Antibody Fv design against a Verrucomicrobiae plasmid stabilization protein

The target was a plasmid stabilization protein from Verrucomicrobiae, or possibly one domain of it.

Target sequence: MTYEFHPAAEQEYADAAHWYEDQVEGLGGRFAAAIGQAVMSILKEPGRFQHLGDGLRVFRLNRWPYKLYYGYDQGGSHIRIVCVMHQKRQPEYWMERLRR

Starting Fv: VH: EVQLVESGGGLVQPGGSLRLSCAASGFLVYFYTIHWVRQAPGKGLEWVASILSSLGLISYADSVKGRFTISADTSKNTAYLQMNSLRAEDTAVYYCARKQGSYLDYWGQGTLVTVSS VL: DIQMTQSPSSLSASVGDRVTITCRASQSVSNYLAWYQQKPGKAPKLLIYSASNRASGVPSRFSGSRSGTDFTLTISSLQPEDFATYYCQQGDTYPLTFGQGTKVEIK

Modelled complex:
Amino acid sequence: MTYEFHPAAEQEYADAAHWYEDQVEGLGGRFAAAIGQAVMSILKEPGRFQHLGDGLRVFRLNRWPYKLYYGYDQGGSHIRIVCVMHQKRQPEYWMERLRR
Amino acid sequence: EVQLVESGGGLVQPGGSLRLSCAASGFLVYFYTIHWVRQAPGKGLEWVASILSSLGLISYADSVKGRFTISADTSKNTAYLQMNSLRAEDTAVYYCARKQGSYLDYWGQGTLVTVSS
Amino acid sequence: DIQMTQSPSSLSASVGDRVTITCRASQSVSNYLAWYQQKPGKAPKLLIYSASNRASGVPSRFSGSRSGTDFTLTISSLQPEDFATYYCQQGDTYPLTFGQGTKVEIK
């Protein structure tokens, strides 16, 4: 099982992590660890988390106000993280990342 | 102010090795993707490698896989490109750049690597 | 890999001319397309991001547009400082790939 981030999702993560680190030293590192654990959970059981249609799924972070949206390839071996989204945002702005 | 400064370029023989450095300021390398992009004399731009240290995401162009290693030392806020088994076609100016979204918003000045017998 | 095919490879133009450079992606890259300007001996400089947004400090004579997998950089009235090489770059999928460049020269 392999994975990648959409380049825009990488940036959403980077901006969030940097913002947390600016608020409290070390907080960005804890956010990074939470994202890493979420990715590991997705890789272990990619079909376990809420399905939104067309292979799109969402992982909700427990202690952070963020969600990871990901595509699970029908071929069964690759995960694409398409958005690292703050829970107060609406999903429409990243829908083009769901490419066919 | 965001800045990137490359260093470590020089003249090296084929089969040799060289390590490039990309010293960053104005942001934390740990949280941002850093890219190496090269440009052979009189030629276009070629993406070489990238690293996002906080998530352990590393990617290489096929032309350098197995020969080049990208890394970072977050305590020095510096990214590195270790280049081994150098070939004449690796001769280029090497730039480091920061990713913002899907584009590279800040670039260093470049460092020249010449691989010649 | 996504190939970016840029045309023309070079052009000659006079100050005041309207210049158009095109870039075609071998598959959809959405709007994750950037344009860079590079002058001799200098690093590339970002001009356009997300296909059509000007980067900070870029003159309004530069504009970008997208039609499907075809992207266009337009310079509405060429100035002396605009003689340079221009590159497109897709940022949708690794490996990141660039067009081969378009050199804009003084006629």

The site was mostly helical, covering Pro7 to Glu21, Gly28 to Gly36 and a patch around Arg97, along with loop residue His6 and strand residues Tyr3, Phe5 and Arg80. The prefixes H: and L: mark the antibody's heavy and light chains, and unprefixed residues belong to the target. Numbering is sequential along each chain. All structures and binding outcomes came from computed predictions of the interface, and none was measured.

1. H:S54F and L:Y32W were made together on the starting design. H:Ser54 had hydrogen-bonded to Tyr13, while L:Tyr32 had packed against His6, Ala8 and Arg97 and hydrogen-bonded to the arginine. The pair was predicted to destabilize the complex greatly and was dropped. No reliable pose emerged. Either larger ring may have crowded a close fit, but their effects could not be separated.

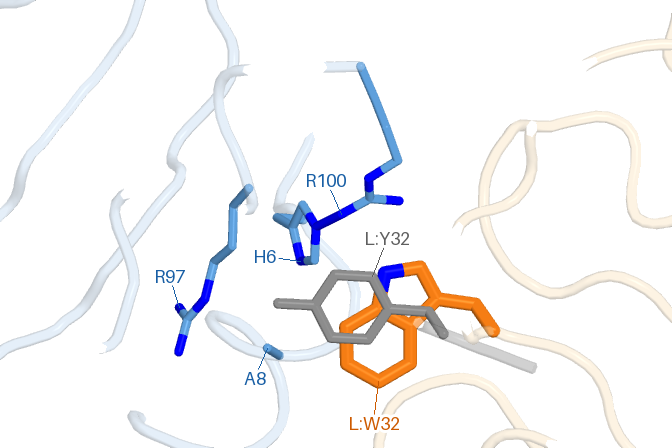
L:Y32W is shown with the old side chain in gray, the new one in orange, and target His6, Ala8, Arg97 and Arg100 in blue. In every panel, a dashed line is a polar contact in that particular model; the text goes by what most predictions agree on, which may be fewer bonds.

2. H:T33S removed a methyl group from a CDR-H1 threonine that had hydrogen-bonded to Glu10. Predicted stability was essentially unchanged, so the starting design stayed. The serine only grazed Glu10, H:Leu52 picked up packing on that glutamate, and H:Lys99 lost its packing on Pro7. The threonine's hydrogen bond therefore seemed dispensable.

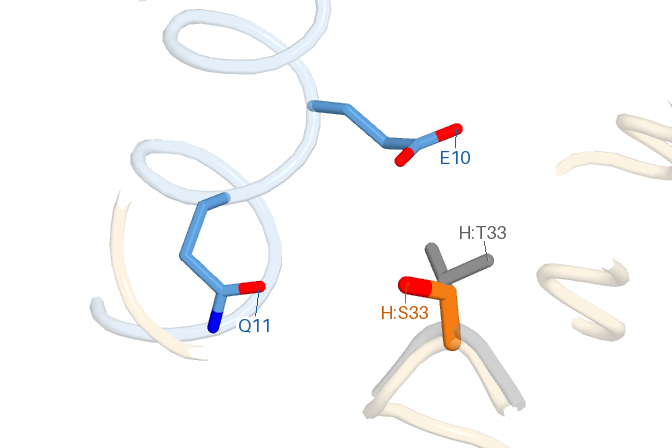
H:T33S is shown beside target Glu10 and Gln11.

3. L:T93A shortened a CDR-L3 residue that had lightly brushed Pro7 and Arg80. It was predicted to stabilize the complex, and this variant became the best design so far. The alanine kept a faint contact with Pro7, and H:Leu52 gained packing on Glu10. A smaller side chain may have let the loop settle, though the contacts did not clearly explain the gain.

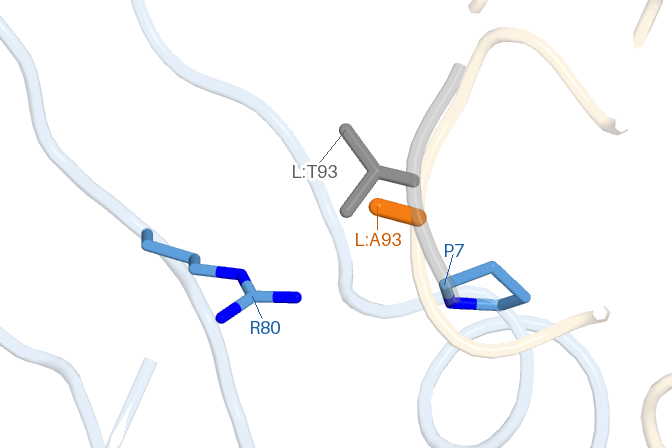
L:T93A is shown near target Pro7 and Arg80.

4. This round paired H:L57H with L:D92P. H:Leu57 had rested on Tyr3, Phe5 and Glu10. L:Asp92 had made backbone hydrogen bonds with His6 and Arg80, and its side chain had also bonded to His6. Severe destabilization was predicted, and neither substitution was kept. The variant could not be placed with confidence. Proline restricts the backbone and lacks an amide hydrogen, while histidine brings polarity to an aromatic patch, so either could have been responsible.

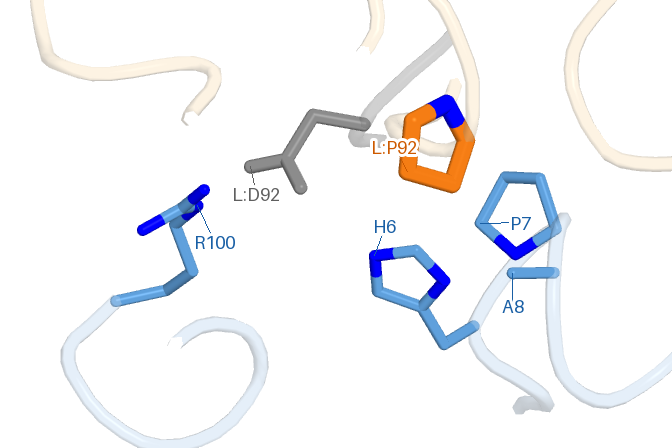
L:D92P is shown with the variant laid onto the earlier design's pose, near target His6, Pro7, Ala8 and Arg100.

5. H:F31N was combined with H:L52F. H:Phe31 had lain across Ala17, His18, Glu21, Gly28 and Gly29, and H:Leu52 had contacted Glu10 and Tyr13. The complex was predicted to be strongly destabilized, and the pair was discarded. There was no trustworthy pose to inspect. Asparagine probably covered the flat alanine and glycine surface less well than a ring, but added bulk at H:52 could also have contributed.

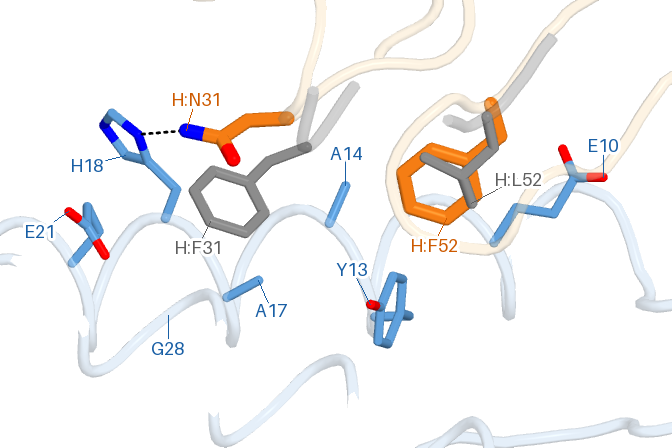
H:F31N and H:L52F are shown with target Glu10, Tyr13, Ala14, Ala17, His18, Glu21 and Gly28.

6. H:G101K placed a long, charged side chain in CDR-H3, where glycine had skimmed Pro7 and Gln11. It was predicted to destabilize the complex and was not retained. The lysine found no lasting partner on the target, and H:Phe31 lost its packing on His18. The loop may have depended on glycine's small size or backbone freedom.

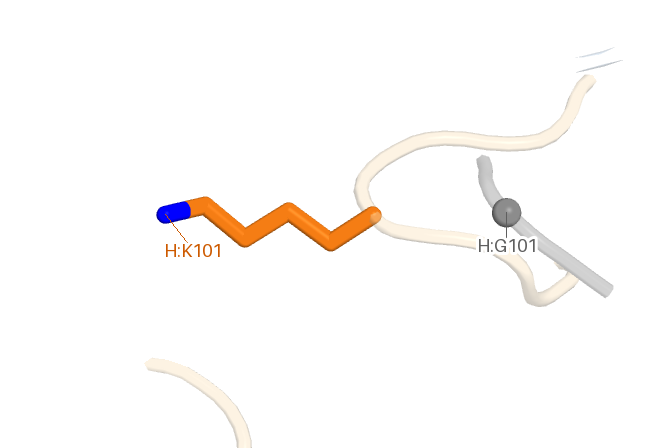
H:G101K is shown with the old binder laid onto the new pose and no target residue close enough to draw.

7. L:S30I replaced a CDR-L1 serine that had touched and hydrogen-bonded to Glu96. The prediction was neither stabilizing nor destabilizing, and serine stayed. Isoleucine gave up the hydrogen bond but packed against Glu96 and Arg97, which suggested that this position tolerated either kind of contact.

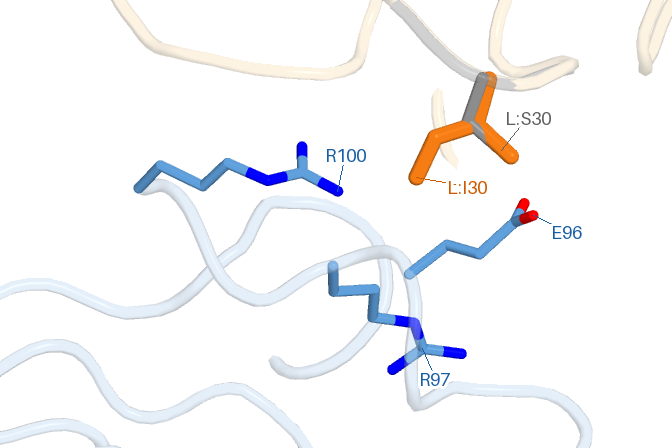
L:S30I is shown beside target Glu96, Arg97 and Arg100.

8. L:Y32S removed the ring that had sat against His6, Ala8 and Arg97 and hydrogen-bonded to Arg97. The substitution was predicted to destabilize the complex, so tyrosine was kept. Serine made no persistent target contact, and the backbone hydrogen bond between L:Asp92 and Arg80 also disappeared. A hydroxyl on so short a side chain apparently could not replace the ring's reach and surface.

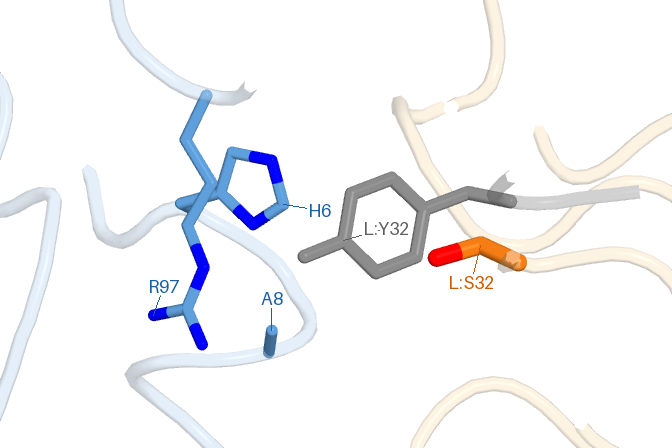
L:Y32S is shown with target His6, Ala8 and Arg97.

9. H:K99T changed a CDR-H3 lysine that, in the best design so far, had formed a salt bridge with Glu10 and a hydrogen bond to the Pro7 backbone. The prediction was a stabilized complex, and the substitution was carried forward with L:T93A. Threonine hydrogen-bonded to Gln11 instead. A short polar residue may have fitted better here, since burying a charge and ordering a flexible lysine can cost more than a salt bridge returns.

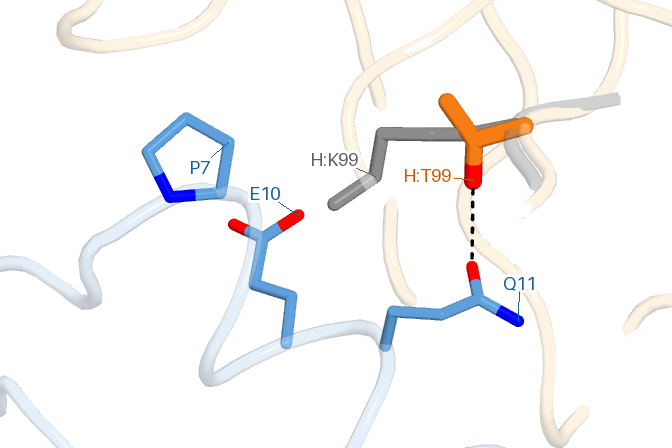
H:K99T is shown with target Pro7, Glu10 and Gln11.

10. H:L55F and H:S102A were introduced together. H:Leu55 had packed against Phe5, Tyr13 and Ile35, whereas H:Ser102 had only grazed His6, Pro7 and Ala8. The pair was predicted to stabilize the complex, and both were kept. Phenylalanine held the leucine's contacts and extended to Gly36, alanine stayed in faint contact with Pro7 and Ala8, and H:Tyr32 gained packing on Gln11. Fuller coverage of the hydrophobic patch was a plausible cause, although neither substitution was tested alone.

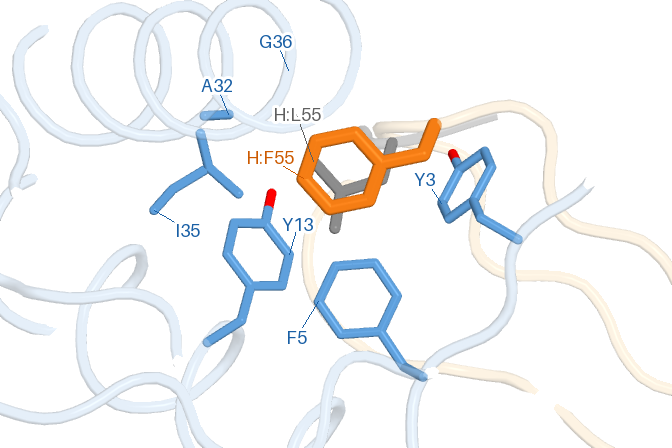
H:L55F is shown among target Tyr3, Phe5, Tyr13, Ala32, Ile35 and Gly36.

11. H:L57T was paired with L:L96F. H:Leu57 had leaned on Tyr3 and Phe5, and L:Leu96 had scarcely reached Pro7. A large destabilization was predicted, and the variant was set aside. Threonine merely brushed Tyr3 and Glu10, phenylalanine packed against Pro7, and H:Thr99 lost its hydrogen bond to Gln11. Uncovering the target's aromatic rings was a likely cost, but this round alone could not assign the effect.

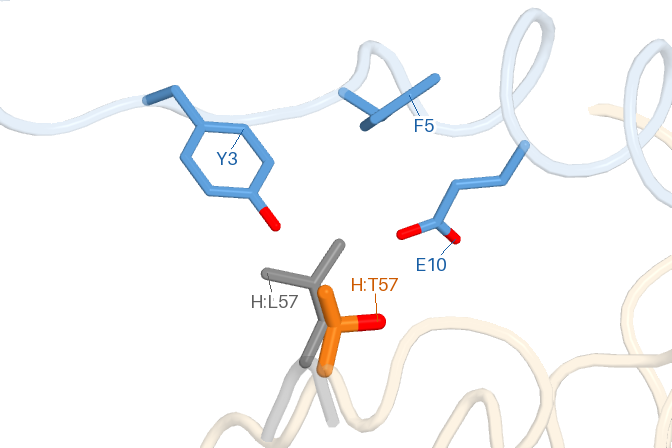
H:L57T is shown beside target Tyr3, Phe5 and Glu10.

12. L:L96F was next paired with H:D105L. L:Leu96 had made only marginal contact with Pro7, and H:Asp105 had no consistent target contact. Together they were predicted to stabilize the complex, and both entered the best design so far. L:Phe96 again packed against Pro7, while H:Leu105 stayed off the target. H:Gln100 gained a hydrogen bond to Asp15, and H:Ser54 lost its packing on Tyr13. Aromatic rings pair well with proline, but H:Leu105 might also have helped by reshaping CDR-H3. The comparison pointed to H:L57T as the likelier liability in round 11.

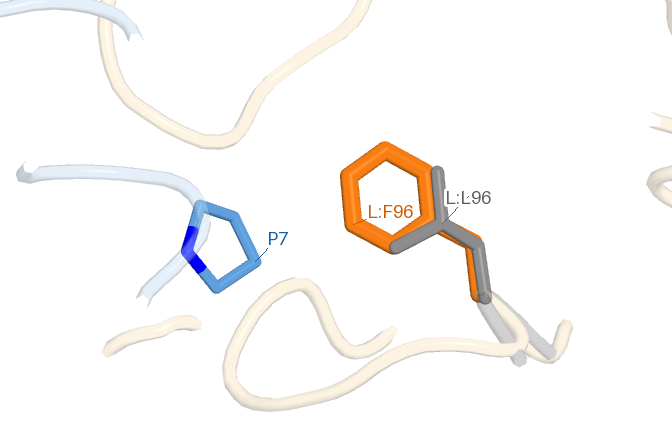
L:L96F is shown next to target Pro7.

13. L:S30G removed the side chain that had contacted and hydrogen-bonded to Glu96. The complex was predicted to be about as stable as before, and the substitution was not adopted. Glycine hardly touched Glu96, but neighboring L:Asn31 gained a backbone hydrogen bond with it, perhaps making up the difference.

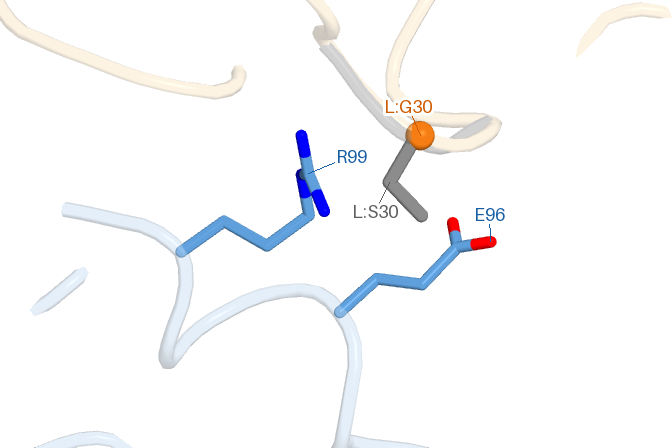
L:S30G is shown with target Glu96 and Arg99.

14. H:T33I exchanged the threonine that had hydrogen-bonded to Glu10 for a larger, nonpolar residue. Destabilization was predicted, and threonine remained. Isoleucine packed against Glu10 and Gln11, and nearby contacts shifted. H:Tyr32 traded packing on Gln11 and Ala14 for a hydrogen bond to His18, H:Phe31 left Gly29, H:Leu52 reached Ala14, and H:Ser54 gained a backbone hydrogen bond with Tyr13. Because serine had lost the Glu10 bond without penalty, hydrophobic bulk beside these polar residues was the more likely problem.

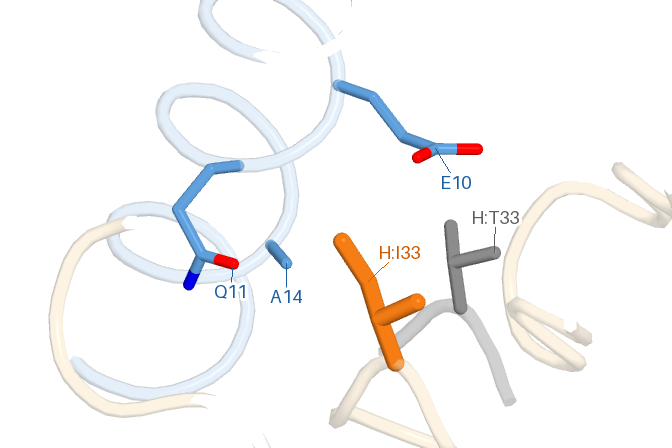
H:T33I is shown with target Glu10, Gln11 and Ala14.

15. This round combined H:L57A and L:Y32H. The leucine had covered Tyr3 and Phe5, and the tyrosine had contacted His6, Ala8 and Arg97, with a hydrogen bond to Arg97. The pair was predicted to destabilize the complex sharply and was dropped. Alanine made no lasting contact. Histidine hydrogen-bonded to His6 and still packed against His6 and Arg97, but lost Ala8 and the Arg97 bond. H:Leu28 engaged His18 and H:Ser54 regained packing on Tyr13, while H:Phe55 lost Gly36 and H:Gln100 lost its Asp15 bond. Reduced packing at either substituted position could have explained the result.

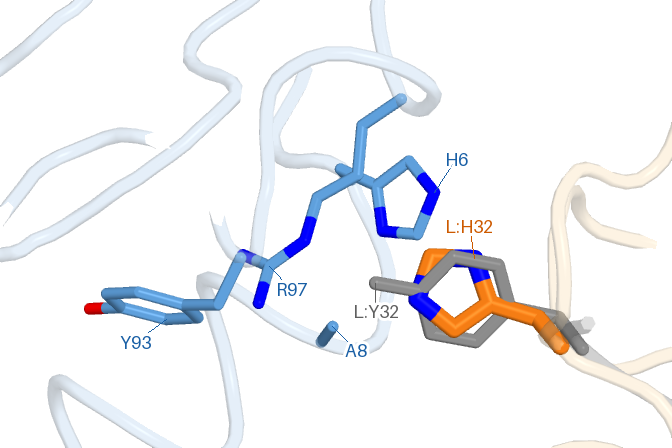
L:Y32H is shown among target His6, Ala8, Tyr93 and Arg97.

16. H:L52I was made alongside H:T99Q. H:Leu52 had packed against Glu10 and Tyr13, and H:Thr99 had hydrogen-bonded to Gln11. The prediction was a greatly destabilized complex, so neither was kept. Isoleucine retained the leucine's partners, while glutamine bonded to the Pro7 backbone in place of Gln11, much as lysine had. H:Gln100 lost its Asp15 bond, though H:Leu28 engaged His18 and H:Thr33 packed against Glu10. A long side chain at H:99 may again have fitted poorly, but an effect of isoleucine's branching could not be excluded.

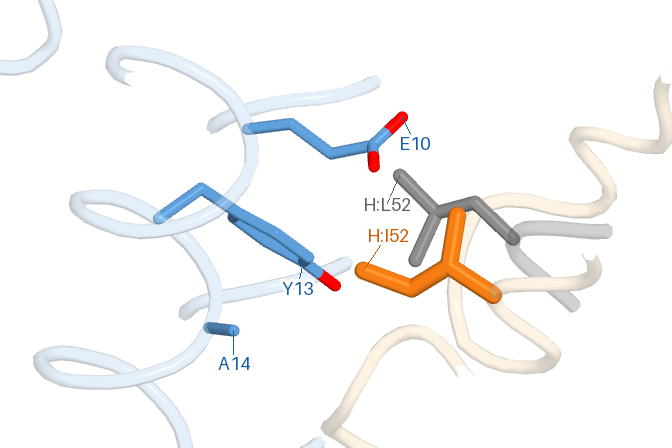
H:L52I is shown beside target Glu10, Tyr13 and Ala14.

17. L:A93I and L:Y94W enlarged adjacent CDR-L3 residues. L:Ala93 had skimmed Pro7 and Arg100, while L:Tyr94 had packed against Pro7 and Glu10 and hydrogen-bonded to Glu10. Predicted stability held about level, and the pair was not carried forward. Isoleucine reached Arg99. Tryptophan contacted Glu4, Pro7 and Glu10, with its hydrogen bond going to the Phe5 backbone. H:Leu28 engaged His18 and L:Tyr32 reached Glu96, but H:Gln100 lost its Asp15 bond. The added contacts may simply have offset those lost.

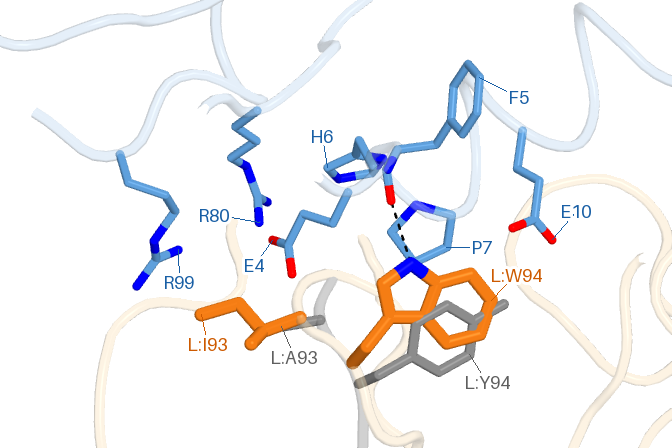
L:Y94W and L:A93I are shown with target Glu4, Phe5, His6, Pro7, Glu10, Arg80 and Arg99.

The best design overall came from round 12 and carried H:L55F, H:K99T, H:S102A, H:D105L, L:T93A and L:L96F. Together these were predicted to stabilize the complex greatly relative to the start, and the interface was modelled with confidence.

Final Fv: VH: EVQLVESGGGLVQPGGSLRLSCAASGFLVYFYTIHWVRQAPGKGLEWVASILSSFGLISYADSVKGRFTISADTSKNTAYLQMNSLRAEDTAVYYCARTQGAYLLYWGQGTLVTVSS VL: DIQMTQSPSSLSASVGDRVTITCRASQSVSNYLAWYQQKPGKAPKLLIYSASNRASGVPSRFSGSRSGTDFTLTISSLQPEDFATYYCQQGDAYPFTFGQGTKVEIK

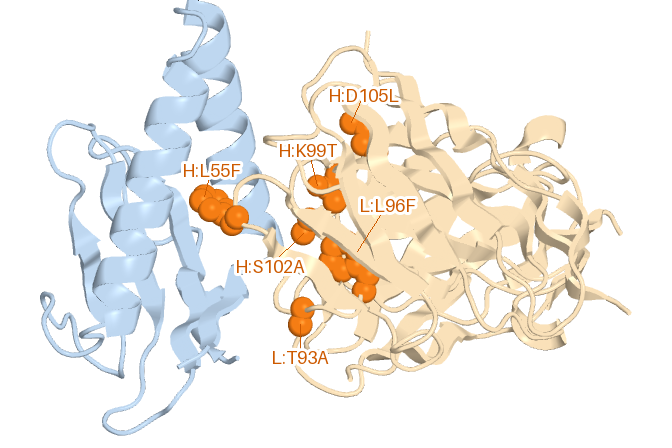
The whole final complex is shown with the target in pale blue, the binder in pale orange, and side chains that differ from the start as orange spheres.

Against this target, the predictions favored hydrophobic and aromatic cover. H:Phe55 and H:Leu57 covered the patch formed by Tyr3, Phe5, Tyr13 and Ile35, with H:Leu52 alongside, and H:Phe31 lay over Ala17, Gly28 and Gly29. L:Tyr32 spanned His6, Ala8 and Arg97, while L:Tyr94 and L:Phe96 met Pro7. Near Glu10 and Gln11, short polar side chains were preferred: threonine or serine at H:33 and threonine at H:99. The final model also held hydrogen bonds from H:Tyr32 and H:Gln100 to Asp15, from H:Ser54 to Tyr13, and from L:Asp92 to His6 and Arg80. Alanine was favored over threonine at L:93, and L:30 tolerated both larger and smaller residues.

The predictions argued against isoleucine at H:33, lysine at H:99 or H:101, and loss of the ring at L:32. Every variant that replaced H:Leu57 was predicted to form a much less stable complex, though each carried a second substitution. The same caution applied to the evidence against proline at L:92, asparagine at H:31 and phenylalanine at H:52 or H:54.